# Nanobody mutations against ribosomal protein uL23

The nanobody covered a largely hydrophobic surface on large ribosomal subunit protein uL23 from a Candidatus Saccharibacteria bacterium. The site combined an N-terminal strand and loop, the end of a helix and a stretch near the C-terminus, with lysines around its rim. None of these binders was made or assayed, so all structures and binding effects are computed.

Target: MTPITLKPVITEKSMTMAAKGVYMFDVNPRANKPLIATAVKDQFKVDATQVRILIIKGKVKKFKGVEGQRKDKKRAYVTVKKGQKIAVFEINEEAK

Starting nanobody: QVQLQESGGGLVQAGGSLRLSCKASGIILSRYDNTWYRQAPGKERELVALILGTDTPATVDSVKGRFTISRDNVQNTVYLEMNNLKPEDTAVYYCNAIDQALGLHYWGQGTQVTVSS

A model of the two together, with the target as the first chain:
Amino acid sequence: MTPITLKPVITEKSMTMAAKGVYMFDVNPRANKPLIATAVKDQFKVDATQVRILIIKGKVKKFKGVEGQRKDKKRAYVTVKKGQKIAVFEINEEAK
Amino acid sequence: QVQLQESGGGLVQAGGSLRLSCKASGIILSRYDNTWYRQAPGKERELVALILGTDTPATVDSVKGRFTISRDNVQNTVYLEMNNLKPEDTAVYYCNAIDQALGLHYWGQGTQVTVSS
Repeated sequence: MTPITLKPVITEKSMTMAAKGVYMFDVNPRANKPLIATAVKDQFKVDATQVRILIIKGKVKKFKGVEGQRKDKKRAYVTVKKGQKIAVFEINEEAK
Repeated sequence: QVQLQESGGGLVQAGGSLRLSCKASGIILSRYDNTWYRQAPGKERELVALILGTDTPATVDSVKGRFTISRDNVQNTVYLEMNNLKPEDTAVYYCNAIDQALGLHYWGQGTQVTVSS
């Protein structure tokens, strides 16, 4: 069984969504909704109520006439049960 | 008693490099999610990098390609390798360990990084 990688996405947008209980991760290509929900529960001890997946297509780029393609990204948007939080996305309250 | 101790800060010229260390006692860092934050004078504390208990690292976009987080489980130490430093990286850098199940944060005292032009 291939382990599911949950790589936190850290941007202004992702932190705003985290405040609303929606957490953004880049995941490995084999991940699907049930596997992501299980991984989130195992790693962060929170219950996913919804998982949305977006495929971000790699762009084809040319450099000095040579074609290259960036890899596709699989991005998960995980909504957690009301009242639960994933702590690595929390803004420290000590700093106002 | 849990203690996190940062070291490796100092004064460096722009373009230079520093490696910050965060050595822990009283906890095993690899069982926690570990983060580096920084706070510049008059600014709010901001997340810079993290490494999850699963060893998955991530960095904020503004330092991508310049900063690398890693963990040495034998030394019970988390590192922040900082390259191509800029004056805007000047801040106090804090190490943090997070117990997700309990919602507990352990903080270090911070180490000053000053980047001169």

Numbering is sequential along each chain, without an antibody scheme. Each step mutated the template, the best design up to that point, and was compared with it.

## Step 1: A101P

Against the target, the A101P form was predicted to perform on a par with the template, which was kept. Ala101 in CDR3 had no stable contact, and proline only brushed target Lys45, apparently adding little.

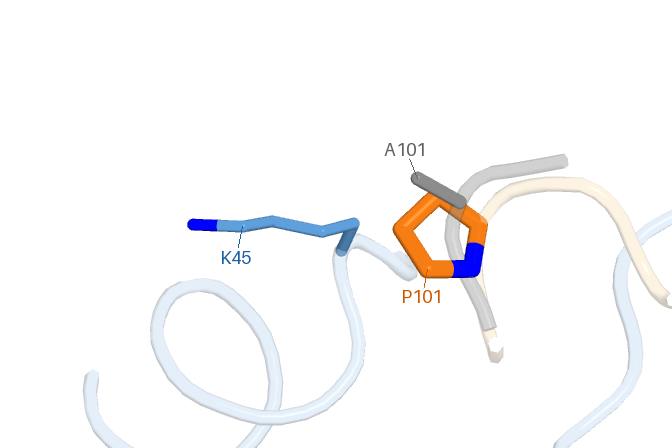
A101P beside target Lys45, with the old side chain gray, the new one orange and target residues blue. Here and below, any dashes link polar atoms that lie close in one sampled model; the discussion ignores those that don't recur across predictions.

## Step 2: L52Y + T56D

L52Y + T56D made predicted binding much weaker. In CDR2, Leu52 had rested on target Pro8, Phe44 and Val88, and Thr56 on Lys7. The variant could not be placed reliably. Tyrosine may have crowded the hydrophobic patch, but neither mutation was isolated.

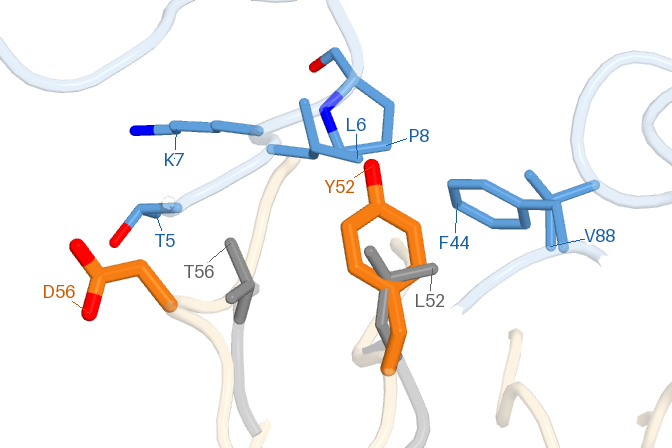
L52Y + T56D laid onto the earlier pose, near target Lys7, Pro8, Phe44 and Val88.

## Step 3: L50W

L50W appeared highly detrimental to modelled binding. Leu50 in CDR2 had nestled among target Pro8, Ile10 and Val88, and tryptophan left no dependable binding mode. Its rigid indole was probably too large for that space.

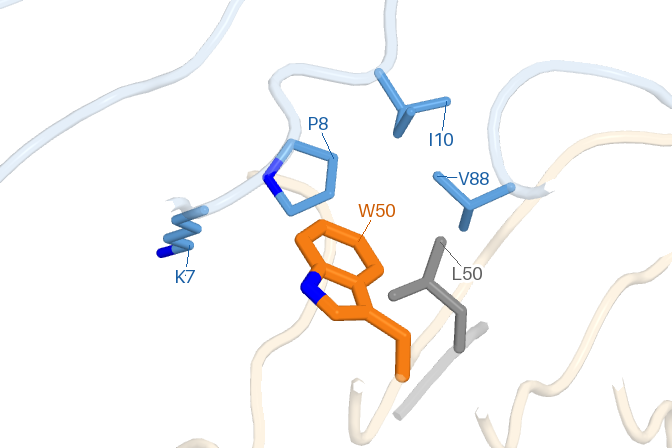
L50W with target Lys7, Pro8, Ile10 and Val88.

## Step 4: T54N + T56A

The T54N + T56A form was predicted to perform far worse than the template. These CDR2 threonines had lain against target Gln43 and Lys7, respectively. With both replaced, the docking became too uncertain to assign new contacts.

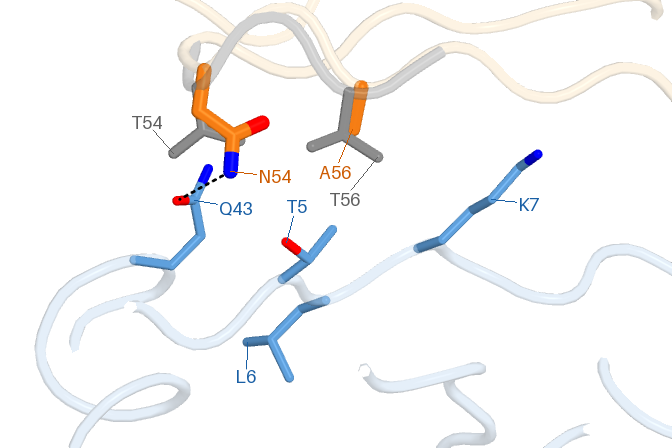
T54N + T56A near target Leu6, Lys7 and Gln43.

## Step 5: T56A

T56A alone made predicted binding weaker. Threonine had leaned on target Lys7, whereas the shorter alanine only grazed Leu6, Lys7 and Pro8. The penalty was smaller than in step 4, suggesting that T54N had added harm there.

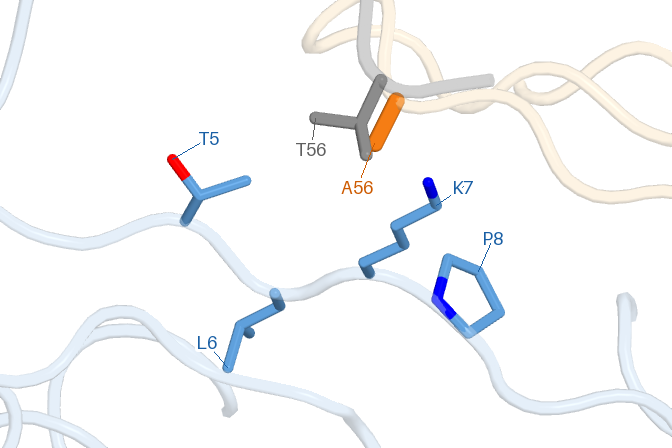
T56A beside target Thr5, Leu6, Lys7 and Pro8.

## Step 6: D33N + P57E

D33N + P57E appeared beneficial to predicted binding, and the variant became the template. Asn33 in CDR1 met target Val88 as aspartate had, while Glu57 in CDR2, like proline, scarcely reached Lys7. Framework Arg45 gained target Ala95, and binder Leu52 lost Val88. Removing a charge beside a hydrophobic residue may have helped, as may adding an acid near lysine, but their effects could not be separated.

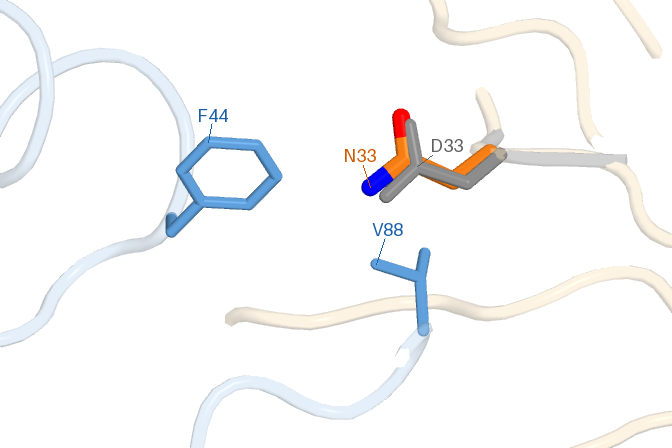
D33N beside target Phe44 and Val88.

## Step 7: Y32L + A58N

The Y32L + A58N form was predicted to outperform the template and replaced it. CDR1 position 32 made no lasting contact with either side chain. In CDR2, Ala58 had touched target Lys7, Pro8 and Ile10, and asparagine kept Lys7 and Ile10 while hydrogen bonding to the Pro8 backbone. Binder His105 gained target Ala87, while Arg45 lost Ala95 and Leu50 lost Val88. The new bond was a plausible source of the gain, though Y32L may have contributed indirectly.

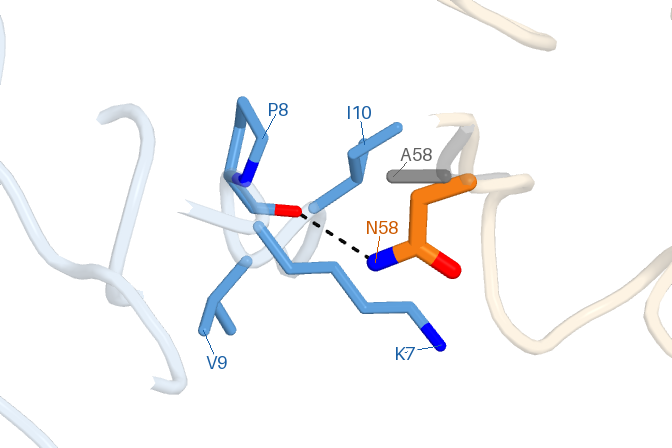
A58N along target Lys7, Pro8, Val9 and Ile10.

## Step 8: N58I + I98T

N58I + I98T made predicted binding much weaker, with no trustworthy placement. Isoleucine's side chain could not reproduce Asn58's bond to the target Pro8 backbone. In CDR3, threonine put a smaller, polar group where Ile98 had covered target Ala87 and Val88. Either could have been responsible.

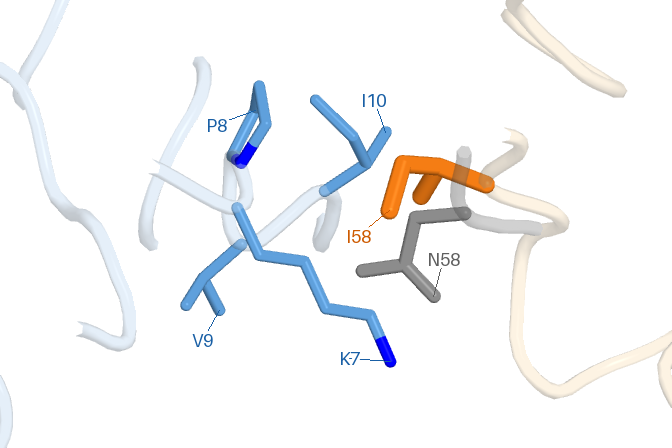
N58I along target Lys7, Pro8, Val9 and Ile10.

## Step 9: T54Q + G103D

T54Q + G103D appeared detrimental to modelled binding. Gln54 met target Gln43 just as threonine had. In CDR3, Gly103 had lacked a stable contact, and aspartate only skimmed target Lys85. These contacts did not explain the decline.

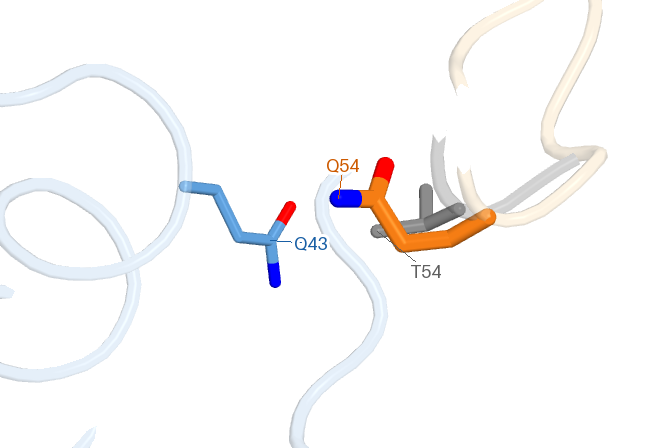
T54Q against target Gln43.

## Step 10: N58E + Q100M

The N58E + Q100M form was predicted to fall far below the template, and its orientation was unresolved. Gln100 in CDR3 had pressed against target Phe44 and hydrogen bonded to the backbone of Phe44, Lys85 and Ala87, while Asn58 had bonded to that of Pro8. Neither methionine nor charged glutamate offers an amide donor, so both sites may have suffered.

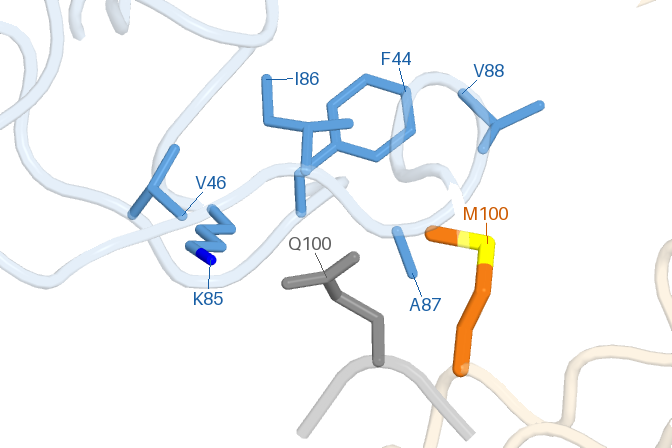
Q100M among target Phe44, Lys85, Ile86, Ala87 and Val88.

## Step 11: L52I + T54V

L52I + T54V made predicted binding much weaker. Leu52 had sat on target Pro8 and Phe44, and Thr54 on Gln43, but the variant had no reliable fit. Both mutations preserved size, so the shifted branch at 52 or the missing hydroxyl at 54 may have mattered.

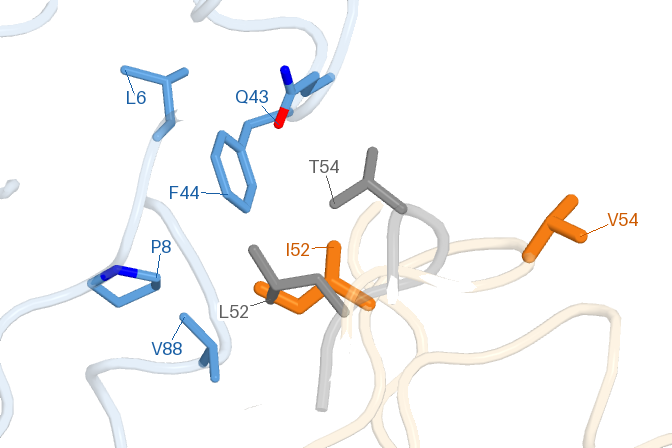
L52I + T54V near target Pro8, Gln43, Phe44 and Val88.

## Step 12: G103L

G103L appeared beneficial to predicted binding and was carried forward. Unlike glycine, leucine lightly touched target Lys85 and Ala87. Binder Leu50 regained target Val88, while Asn33 lost Val88 and Asn58 lost Ile10. Extra nonpolar cover or a less flexible CDR3 may have helped, though the direct contact was slight.

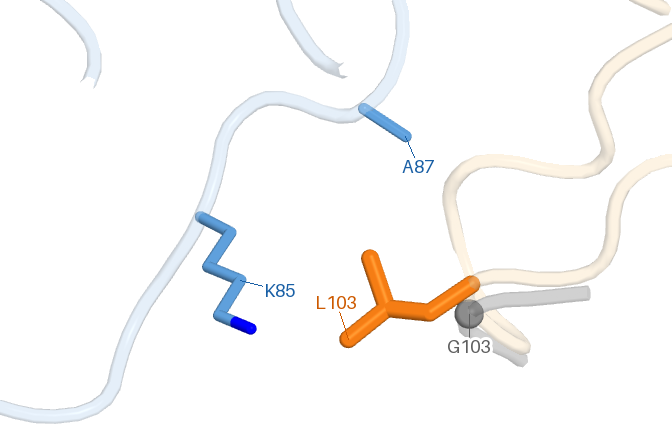
G103L beside target Lys85 and Ala87.

## Step 13: N33F + E57D

The N33F + E57D form was predicted to perform far worse than the template. Asn33 had only brushed target Phe44, whereas phenylalanine lay against Phe44 and Val88. Position 57 still grazed target Lys7. The nanobody shifted, and its Leu103, His105 and Trp107 gained contacts with target Lys85, Ala87 and Ile91. However, framework Tyr37 lost its hydrogen bond to the target Glu90 backbone, and Leu50 left Ile10 and Val88. The ring may have displaced the binder, although E57D was not tested separately.

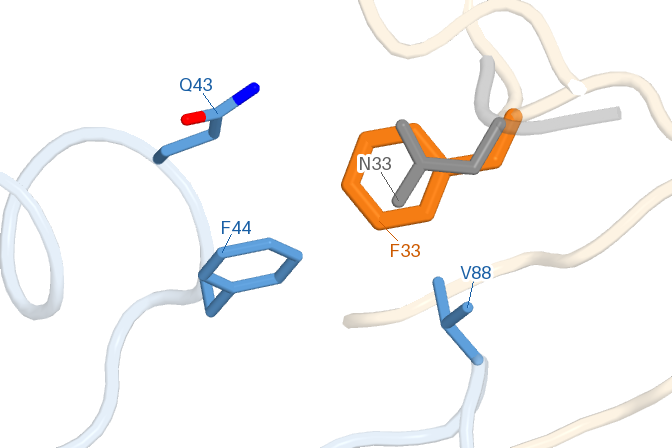
N33F near target Gln43, Phe44 and Val88.

## Step 14: N58Y + I98V

N58Y + I98V made predicted binding much weaker. Position 58 traded target Lys7 and the Pro8 bond for packing and a backbone hydrogen bond at Ile10. Val98 retained target Ala87 and Val88. Binder Asn33 gained Val88 and His105 bonded to the Ala87 backbone, but Tyr37 lost Glu90, Leu50 lost Val88 and framework Val60 lost Ile10. As in step 13, the new contacts apparently did not compensate for those surrendered.

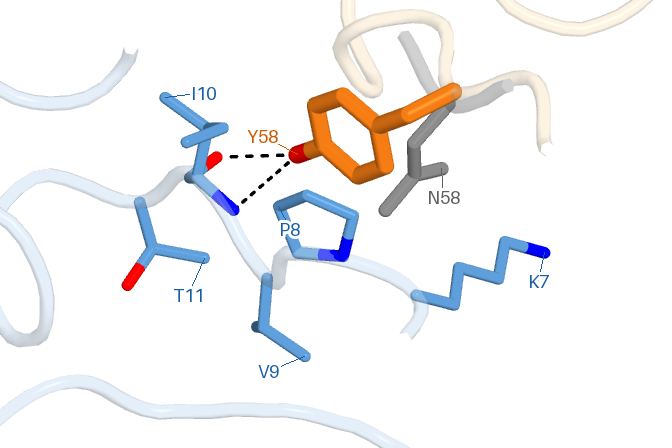
N58Y along target Lys7, Pro8, Ile10 and Thr11.

## Step 15: N33K

N33K appeared highly detrimental to modelled binding. Asn33 had just reached target Phe44, and lysine left the complex poorly defined. A long, charged side chain probably suited this tight, hydrophobic spot badly.

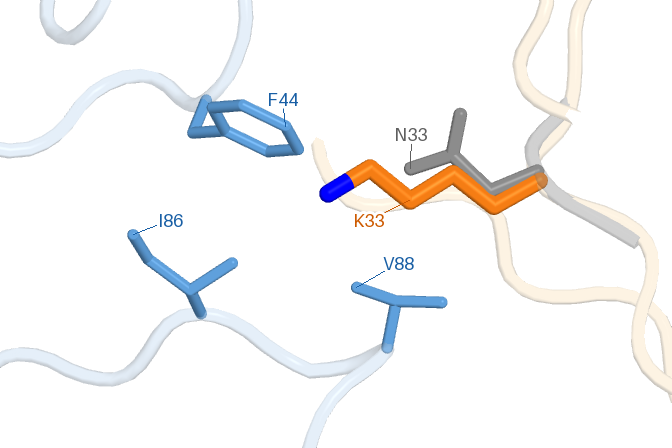
N33K laid onto the earlier pose, near target Phe44, Ile86 and Val88.

## Step 16: L103E

The L103E form was predicted to perform worse than the template. Leucine's light contacts with target Lys85 and Ala87 gave way to a marginal one with Lys96, and framework Trp107 lost target Asn92. As with Asp103, no salt bridge formed, suggesting that nonpolar cover was more useful here than charge.

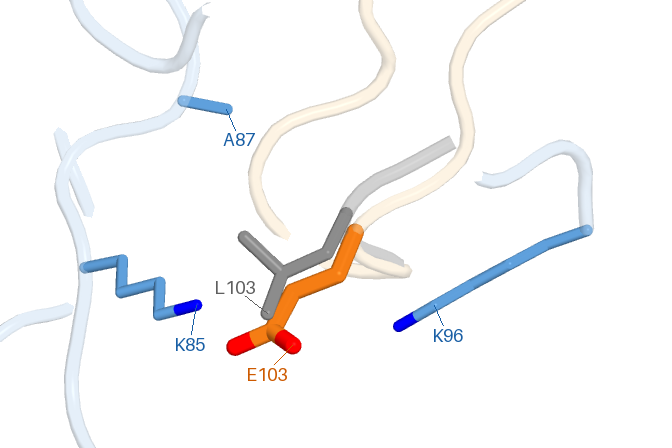
L103E with target Lys85, Ala87 and Lys96.

## Step 17: T56V

T56V made predicted binding much weaker. Valine did not maintain threonine's contact with target Lys7, and binder Trp107 lost target Asn92. Since the side chains are similar in shape and alanine also fared worse, the hydroxyl probably mattered, although no hydrogen bond to the target was seen.

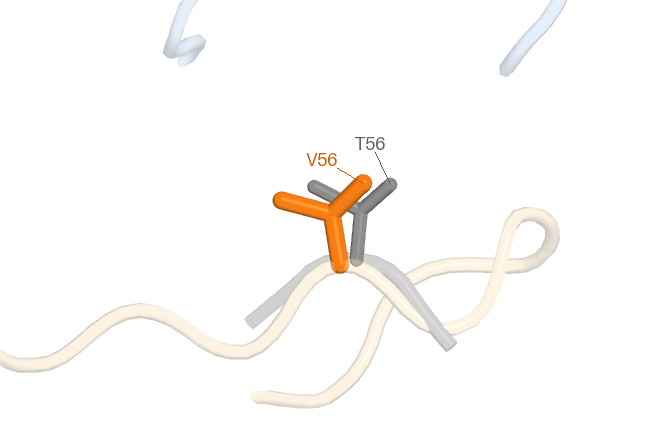
T56V, with the old binder laid onto the new pose and no target residue close enough to draw.

## The resulting design

The best design came from step 12 and carried Y32L + D33N + P57E + A58N + G103L. It was predicted to bind far better than the starting nanobody, with a confidently modelled interface.

Final nanobody: QVQLQESGGGLVQAGGSLRLSCKASGIILSRLNNTWYRQAPGKERELVALILGTDTENTVDSVKGRFTISRDNVQNTVYLEMNNLKPEDTAVYYCNAIDQALLLHYWGQGTQVTVSS

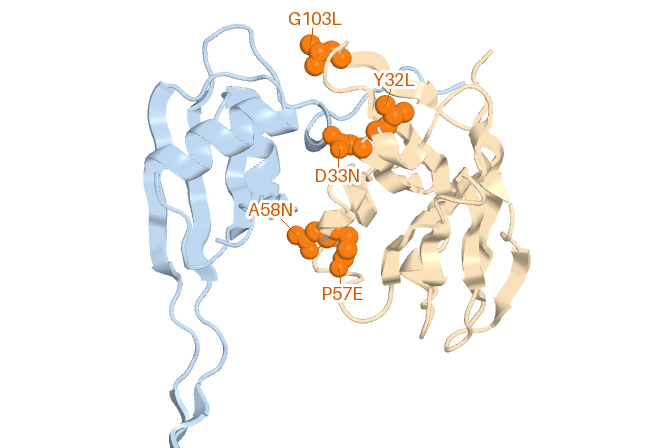
The final complex, with the target pale blue, the binder pale orange and side chains that differ from the start as orange spheres.

## What this target wants from a binder

The predictions favored medium-sized aliphatic side chains over the target's Pro8, Ile10, Phe44, Ala87 and Val88, supplied by binder Leu50, Leu52 and Ile98, with framework Leu47 and Val60 also covering Ile10. Exposed target backbone was matched by polar groups: binder Asn58 at Pro8, Gln100 at Phe44, Lys85 and Ala87, and Tyr37 at Glu90. At the rim, they favored threonine at binder positions 54 and 56, against target Gln43 and Lys7, a small neutral amide at 33, and leucine at 103.

They disfavored tryptophan at 50, lysine at 33, alanine or valine at 56, and glutamate at 103. Aromatics at 33, 52 or 58, and replacements of Thr54, Asn58, Ile98 or Gln100, also fared poorly, but only in pairs, so those warnings are less certain. Overall, the models favored preserving the hydrophobic fit and backbone hydrogen bonds over adding bulk or aiming acids at nearby lysines.